# Fitting a minibinder to a Paenibacillus transcriptional repressor

Our target is a transcriptional repressor from Paenibacillus, or possibly one domain of it: MESAPTLAAAREKLERLHIRLTPLRRAVLETMHGEAARPSVDALCRLLRPRFPRVNATAVRNAVLVFDKLGLLPPSDGDGSSRAG

We start from this 66-residue minibinder: MSVEERIDISLERIERKSGLSKDEKFREIVRLMDRVDEMRDRRAARRLSRKLKRLFDRLDEVFPGQ

Backbone model:
């Protein structure tokens, strides 16, 4: 059973590549692994605002781009038919 | 030289630099994203982020495997 092995594997890959896991990037990674469906950048900003009041969409989008290109995000099975905005 | 122009120059150097592995180029692009995330000019940061994404897309097409 491999529930949530991607978070641990994701962290290991980032360390192997010497990519800094800033507090914001860590929070993005954890939030995306904790959601049933892959949240949008706007949704991520809203979820992160209580902990990161200065969070902006550009920084969140950059973190998502990096993780997506490295294959570190959970699959997007939700197809977007029911959005949580 | 502006911050935006410095980052543009760095993007071109990464693209032209032969001999770097995909992982090494990826790491340099992420380092530039760190600089973009710190920019005060959010509109320039948005432009640079799109350029960085295009570089990522182009890099994946050039390197075999990933």
């Amino acid at each position: 059973m491999e529930s949530a092995p991607t978070l641990a594997a994701a962290r290991e890959k980032l360390e192997r590549l010497h990519i800094r896991l800033t507090p914001l990037r860590r929070a993005v990674l954890e939030t995306m692994h904790g959601e049933a469906a892959r949240p949008s950048v706007d949704a991520l900003c809203r979820l992160l605002r209580p902990r990161f009041p200065r969070v902006n969409a550009t920084a969140v989008r950059n973190a998502v781009l990096v993780f997506d290109k490295l294959g570190l995000l959970p699959p997007s099975d939700g197809d977007g038919s029911s959005r949580a905005g | 030289m502006s911050v935006e122009e410095r980052i543009d120059i760095s993007l071109e150097r990464i693209e032209r630099k032969s001999g770097l592995s995909k992982d090494e180029k990826f790491r340099e692009i992420v380092r530039l994203m760190d600089r973009v995330d710190e920019m005060r000019d959010r509109r320039a940061a948005r432009r640079l982020s799109r350029k960085l994404k295009r570089l990522f897309d182009r890099l994946d097409e050039v390197f075999p495997g990933q």

Let's look at the site. The target offers hydrophobic side chains at L17, I19, L65, V66 and L70, along with polar N62 and positively charged R25 and K69. The binder meets this surface with its second and third helices. Every structure and outcome you will meet here comes from computation, and none has been checked by experiment.

## The hydrophobic center

Our first variant is V30W+M33Q+R42S+R46N. On helix 2, V30 rests against target I19 and V66, and M33 against target N62 and V66. On helix 3, R42 meets target N56 and R46 grazes target T58. The variant is predicted to bind far worse than the start, with no reliable placement. A bulky tryptophan and a polar glutamine may both fit poorly beside target V66.

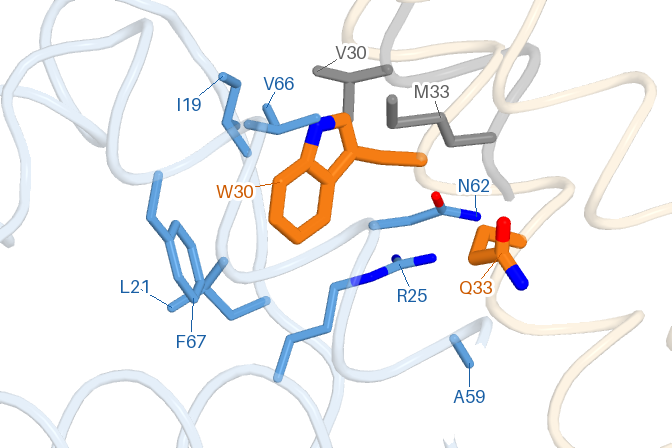
V30W and M33Q near target I19, N62 and V66, with old side chains gray, new ones orange and target residues blue. These views use one predicted model apiece and draw its polar contacts as dashes; only those that persist from model to model count as bonds in the text.

Next, take R27V+M33K+F56Y+D57E. Besides M33, it replaces R27, which touches target H18; F56, which lies across target L65, V66 and K69; and D57, which skims that lysine. The calculation strongly disfavors it and settles on no clear complex. One suspect is the charge that K33 brings to a hydrophobic contact.

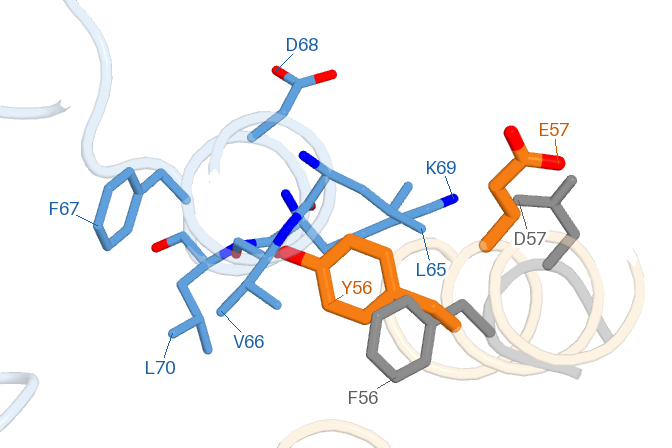
F56Y and D57E, overlaid on the earlier design's pose, beside target L65, V66 and K69.

Now consider R16N+E38A+S49G+L52M. Of these four, only S49 on helix 3 holds a steady contact, a hydrogen bond to target N62. This variant is predicted to bind better, and we carry it forward as the best design so far.

The binder shifts, and M52 reaches target N62, L65 and V66. R27 gains target I19, M33 gains target R25 and A45 gains target T58. Meanwhile, the serine's hydrogen bond disappears, V30 leaves target V66, and D37 leaves target A59 and N62. Perhaps glycine makes room while flexible methionine fills the hydrophobic surface, though we cannot credit either separately.

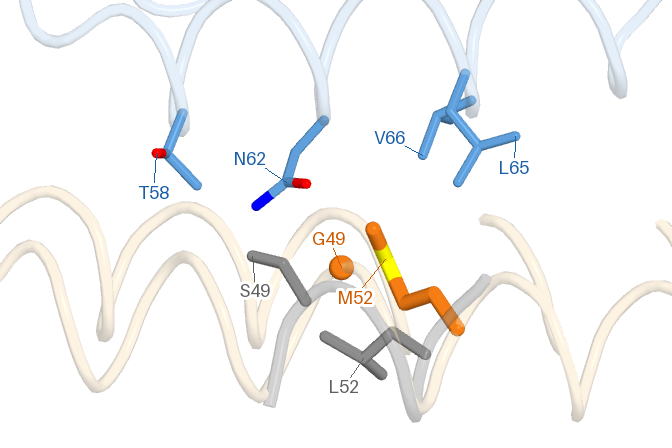
L52M and S49G with target T58, N62, L65 and V66.

## Along helix 2

From this new base comes D23E+R27Y+D34P+R46F. D23 touches target L17, while R27 hydrogen-bonds to that residue's backbone and lies along target H18 and I19. D34 forms a salt bridge with target R25, and R46 still grazes target T58. We expect a much weaker binder, and no dependable pose emerges. Proline cannot keep the salt bridge and probably distorts the helix.

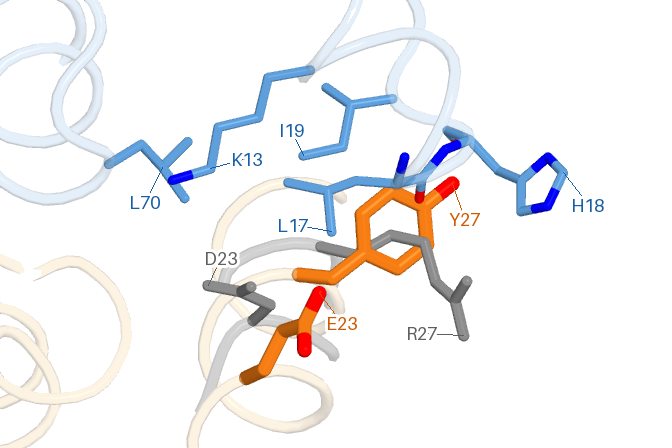
R27Y and D23E, overlaid on the earlier design's pose, near target L17, H18 and I19.

What about R27Q+L48F+G49Y? R27 changes again, together with L48, which brushes target N62, and G49, which brushes target N62 and L65. Predicted binding is far worse, and the binder's position becomes uncertain. Glutamine may lack arginine's reach, and two new rings may crowd helix 3 off the target.

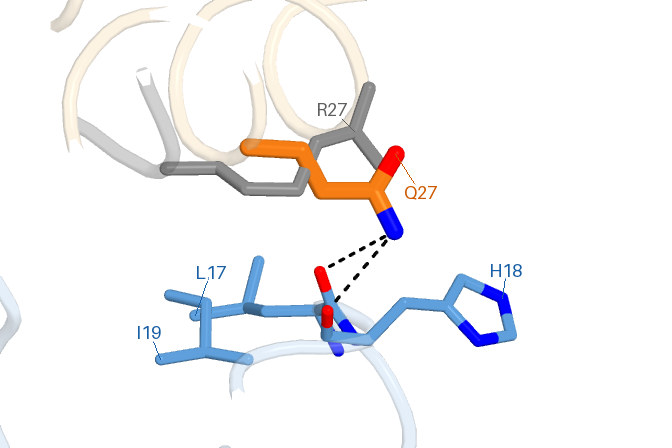
R27Q beside target L17, H18 and I19.

In D23W+D34E+R40H, we alter the contact with target L17, the salt bridge to target R25, and a loop arginine close to the like-charged target R54. The calculation heavily disfavors this set. W23 adds target L70, E34 keeps the bridge and H40 still meets target R54, but R27 loses target H18 and M52 loses target L65. Those losses may outweigh the local gains.

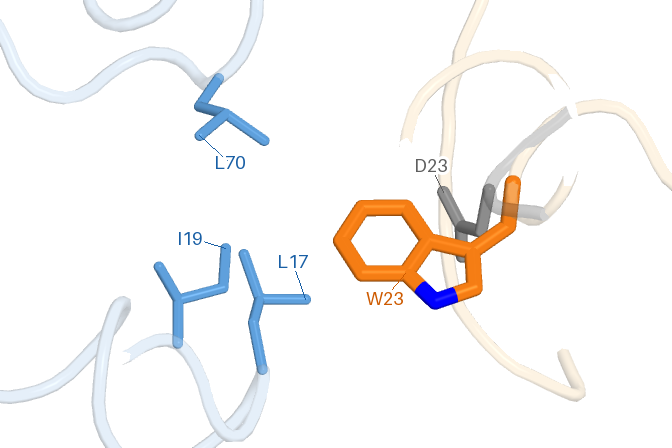
D23W near target L17, I19 and L70, with the old binder overlaid on the new pose.

Then comes D37S+R42S+R46L. D37 now also pairs with target R25, while both arginines skim target T58 and R42 skims target N56 too. This one is expected to be a far weaker binder. S37 meets target A59 and makes a backbone hydrogen bond with target N56, S42 loses contact, and L46 grazes target R61. Both position 37 and M33 let go of target R25, which suggests that holding this arginine matters.

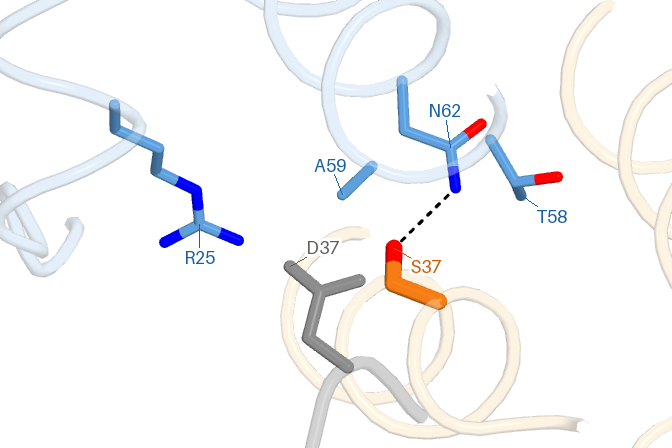
D37S among target R25, T58, A59 and N62.

## Helix 3 and the supporting scaffold

With D23L+R46A+M52A+F56M, we change the contacts with target L17 and T58, plus the two side chains that share target L65 and V66. The variant is predicted to bind much worse. L23 and A46 keep their partners, but A52 has no lasting contact and M56 only brushes target K69. The likely cost is an uncovered hydrophobic patch.

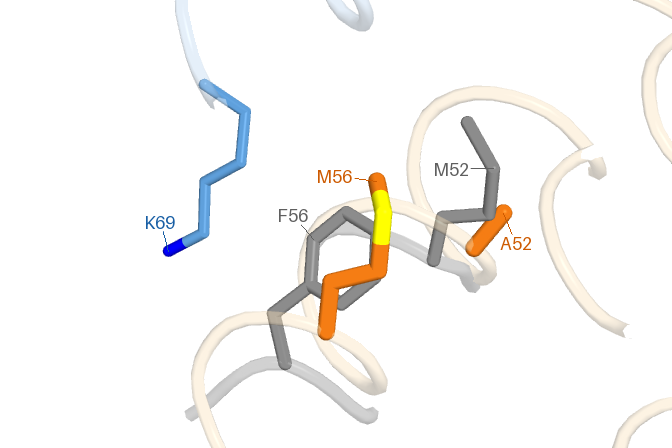
F56M and M52A with target K69, the old binder overlaid on the new pose.

Turn now to E5Q+I9A+L20A. E5 and I9 sit in helix 1 and L20 in the following loop, all without steady target contact. The calculation favors this variant, so it becomes the best design so far and the base for what follows. The new residues don't engage the target either, so contacts do not explain the gain. An effect on how the helices sit together is possible.

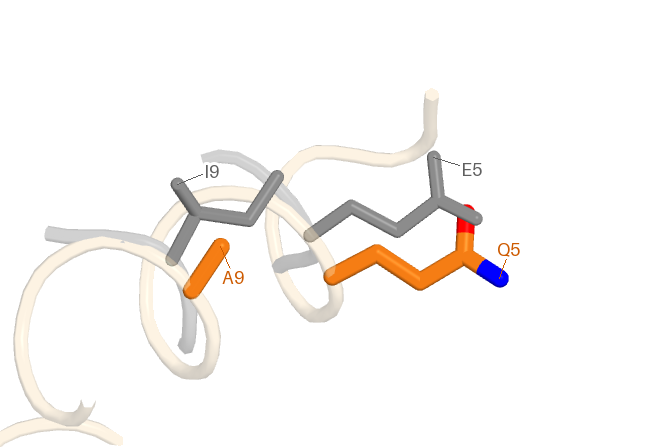
E5Q and I9A, with no target residue near enough to draw.

V3E+D23L+K51R+F56M pairs two positions off the interface, V3 and K51, with D23 on target L17 and F56 on target L65, V66 and K69. A much weaker binder is expected. L23 holds its contact, but M56 retains only target L65, and neighboring contacts rearrange. Methionine may be a poor stand-in for the broad ring.

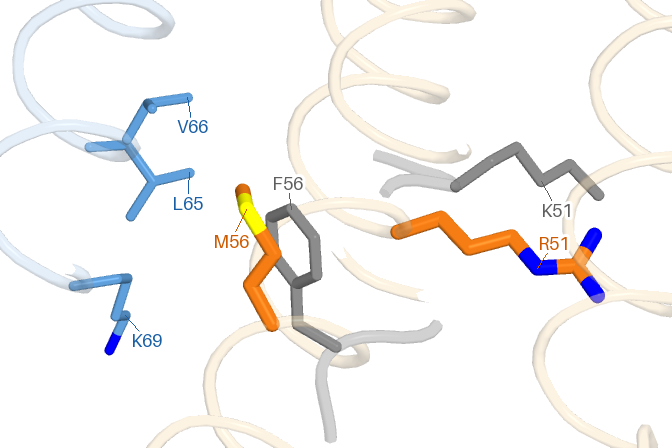
F56M and K51R, shown with target L65, V66 and K69.

## The charged rim

Our next variant is D23I+R27K+D34T+D60N. D23 and R27 both touch target L17, R27 also meets target H18 and I19, and D34 and D60 form salt bridges with target R25 and K69, respectively. It is predicted to bind worse. I23 stays on target L17 and K27 preserves the backbone hydrogen bond, but T34 offers target R25 only a hydrogen bond and N60 disengages. Losing two charge pairs plausibly hurts, even though D57 takes over at target K69.

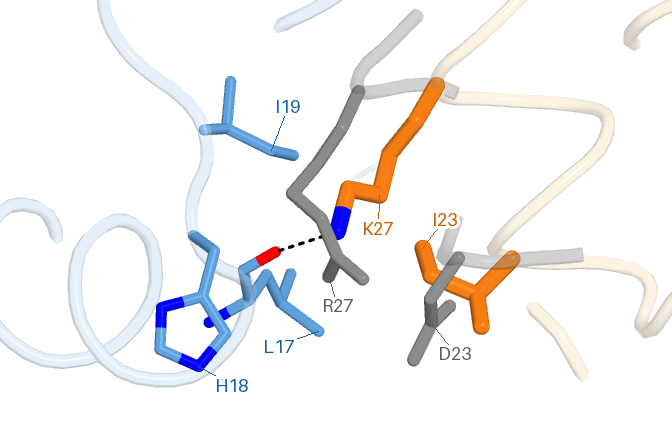
R27K and D23I beside target L17, H18 and I19.

R27E+V30A+R46E+F56M revisits R27 and F56, along with V30 on target I19 and R46 at the edge of target T58. The calculation disfavors it. E27 keeps only target L17, without the hydrogen bond, and M56 misses target V66. However, A30 meets target I19 and V66, E46 settles against target T58, and D34 and D57 gain salt bridges to target R20 and K69. These gains may soften the loss.

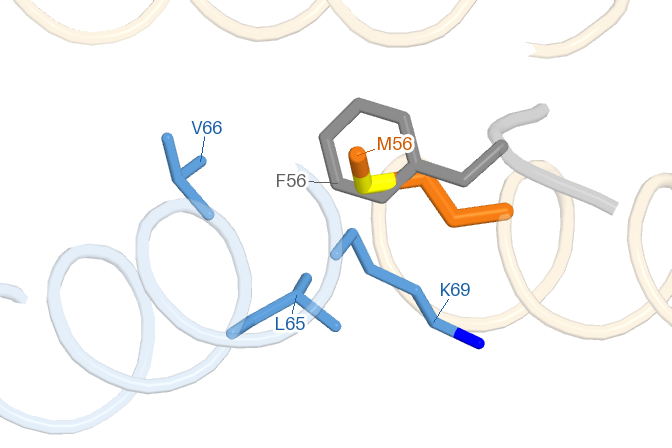
F56M facing target L65, V66 and K69.

Consider R42E+A45V+M52H. R42 skims target N56 and T58, A45 sits against target T58 and makes a backbone hydrogen bond with target N62, and M52 covers target N62, L65 and V66. We expect a far weaker binder, with no trustworthy placement. Valine may be too large for alanine's spot, and histidine too polar for methionine's.

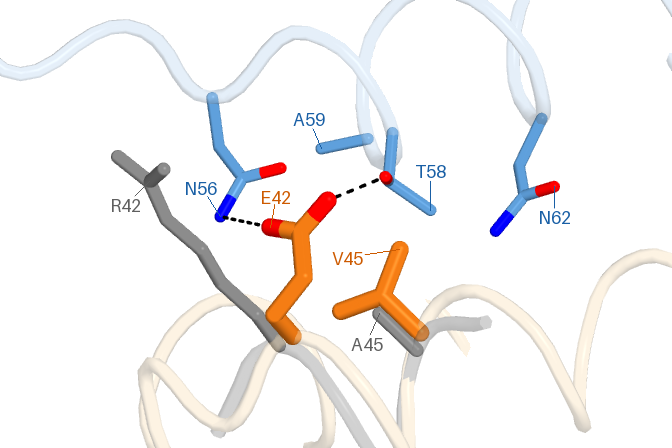
A45V and R42E near target N56, T58 and N62.

In R40E+R42K+K53R+Q66H, the outgoing R40 neighbors target R54 and K53 leans on target L65. R42 lightly touches target N56 and T58, as Q66 does target E2. The variant is predicted to bind far worse, and its pose is unresolved. That leaves no contacts to explain why an apparently sensible charge reversal and three mild substitutions fare this way.

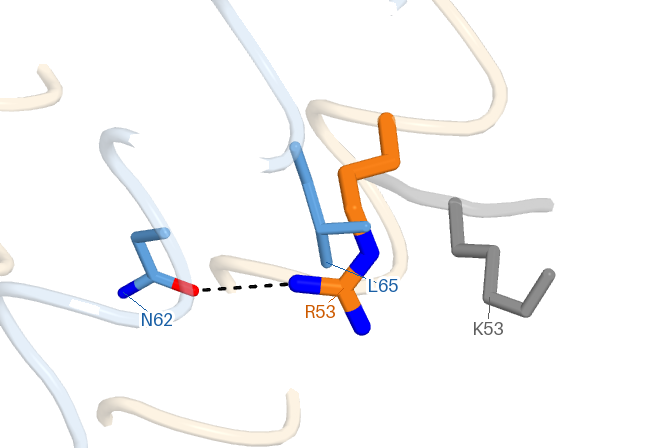
K53R beside target N62 and L65.

## Around the two phenylalanines

Now take D23Y+F26Y+R27N+Q66Y. F26 rests on target L70, D23 and R27 together hold target L17 through I19, and Q66 grazes target E2. This combination is strongly disfavored by the calculation, which finds no convincing complex. Asparagine is probably too short to replace R27, and the tyrosines on helix 2 may crowd this corner.

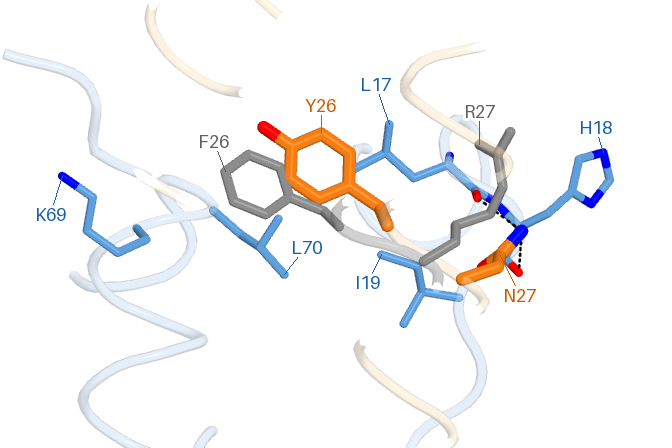
R27N and F26Y near target L17, H18, I19 and L70.

D23N+F56N+D57I changes the residue on target L17, the ring across target L65, V66 and K69, and an aspartate skimming that lysine. Binding is predicted to be much worse. N23 keeps its partner, I57 has none, and N56 reaches only target K69. A small polar side chain seems unable to cover the hydrophobic pair.

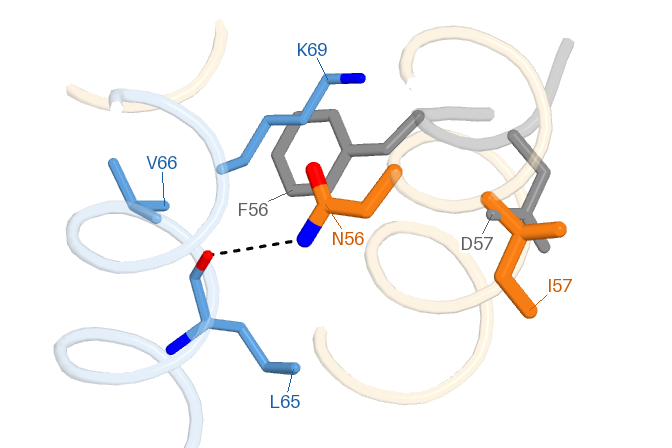
F56N and D57I with target L65, V66 and K69.

With R27L+R42T+A45K, we replace the arginine bonded to the backbone of target L17, the arginine grazing target N56 and T58, and the alanine against target T58 and N62. This is expected to be a much weaker binder, and it cannot be placed reliably. Leucine's side chain cannot donate a hydrogen bond, and lysine may overfill position 45.

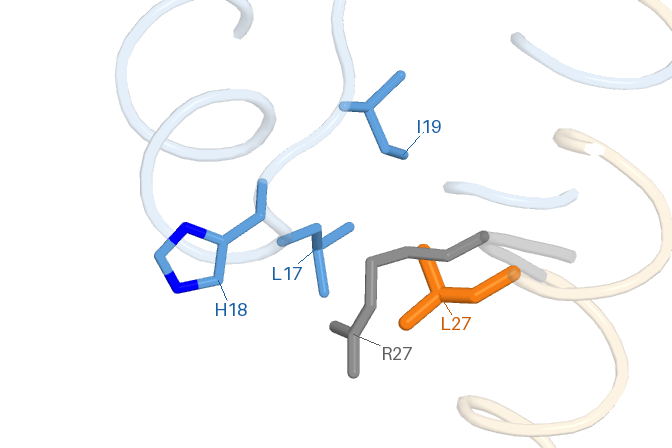
R27L beside target L17, H18 and I19.

F26G+M33S+K53V+F56W involves F26 on target L70, M33 on target R25, N62 and V66, and K53 and F56, which share target L65. The calculation sharply disfavors it and leaves the pose in doubt. Glycine and serine probably remove too much hydrophobic surface, so we learn little about tryptophan itself.

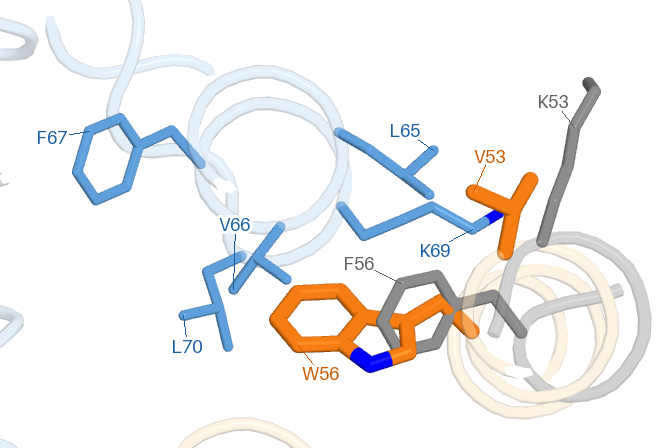
F56W and K53V, overlaid on the earlier design's pose, near target L65, V66 and K69.

F26L+M33L+M52V keeps three positions hydrophobic: F26 on target L70, and the two methionines that share target N62 and V66. It is predicted to bind far worse. L26 retains its partner, but L33 touches only target N62 and V52 merely grazes target L65, while D57 gains a salt bridge to target K69. The shorter, branched side chains apparently lack methionine's reach.

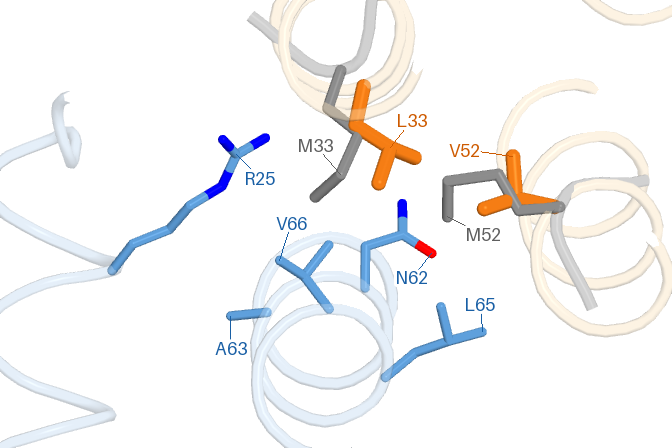
M33L and M52V among target R25, N62, L65 and V66.

## What this target wants

The best design overall combines R16N+E38A+S49G+L52M with E5Q+I9A+L20A. It is predicted to bind far better than the start, with a confidently modelled interface.

Here is its sequence: MSVEQRIDASLERIENKSGASKDEKFREIVRLMDRVDAMRDRRAARRLGRKMKRLFDRLDEVFPGQ

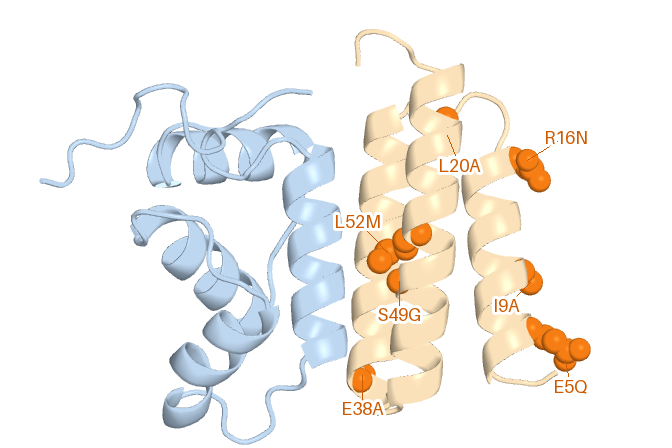
The final complex, with the target pale blue, the binder pale orange and side chains that differ from the start as orange spheres.

Substitutions always came in groups, so our lessons about single positions are inferences. At the center, the predictions favor long, flexible methionines at binder positions 33 and 52 and a phenylalanine at 56, together covering target L65 and V66. F26 and V30 extend that hydrophobic face to target L70 and I19. Where helix 3 passes target T58 and N62, they favor small residues, A45 and G49.

Around the center, they favor an arginine at 27 that reaches the backbone of target L17, and acidic partners for the target's positive charges: D34 and D37 for target R25, and D60 for target K69.

The predictions argue against shorter or polar side chains at binder positions 33, 52 and 56, methionine in place of the ring at 56, bulk at 45 or 49, and giving up the salt bridges. They also suggest that the scaffold is worth exploring, since one favored set of substitutions lies entirely outside the interface.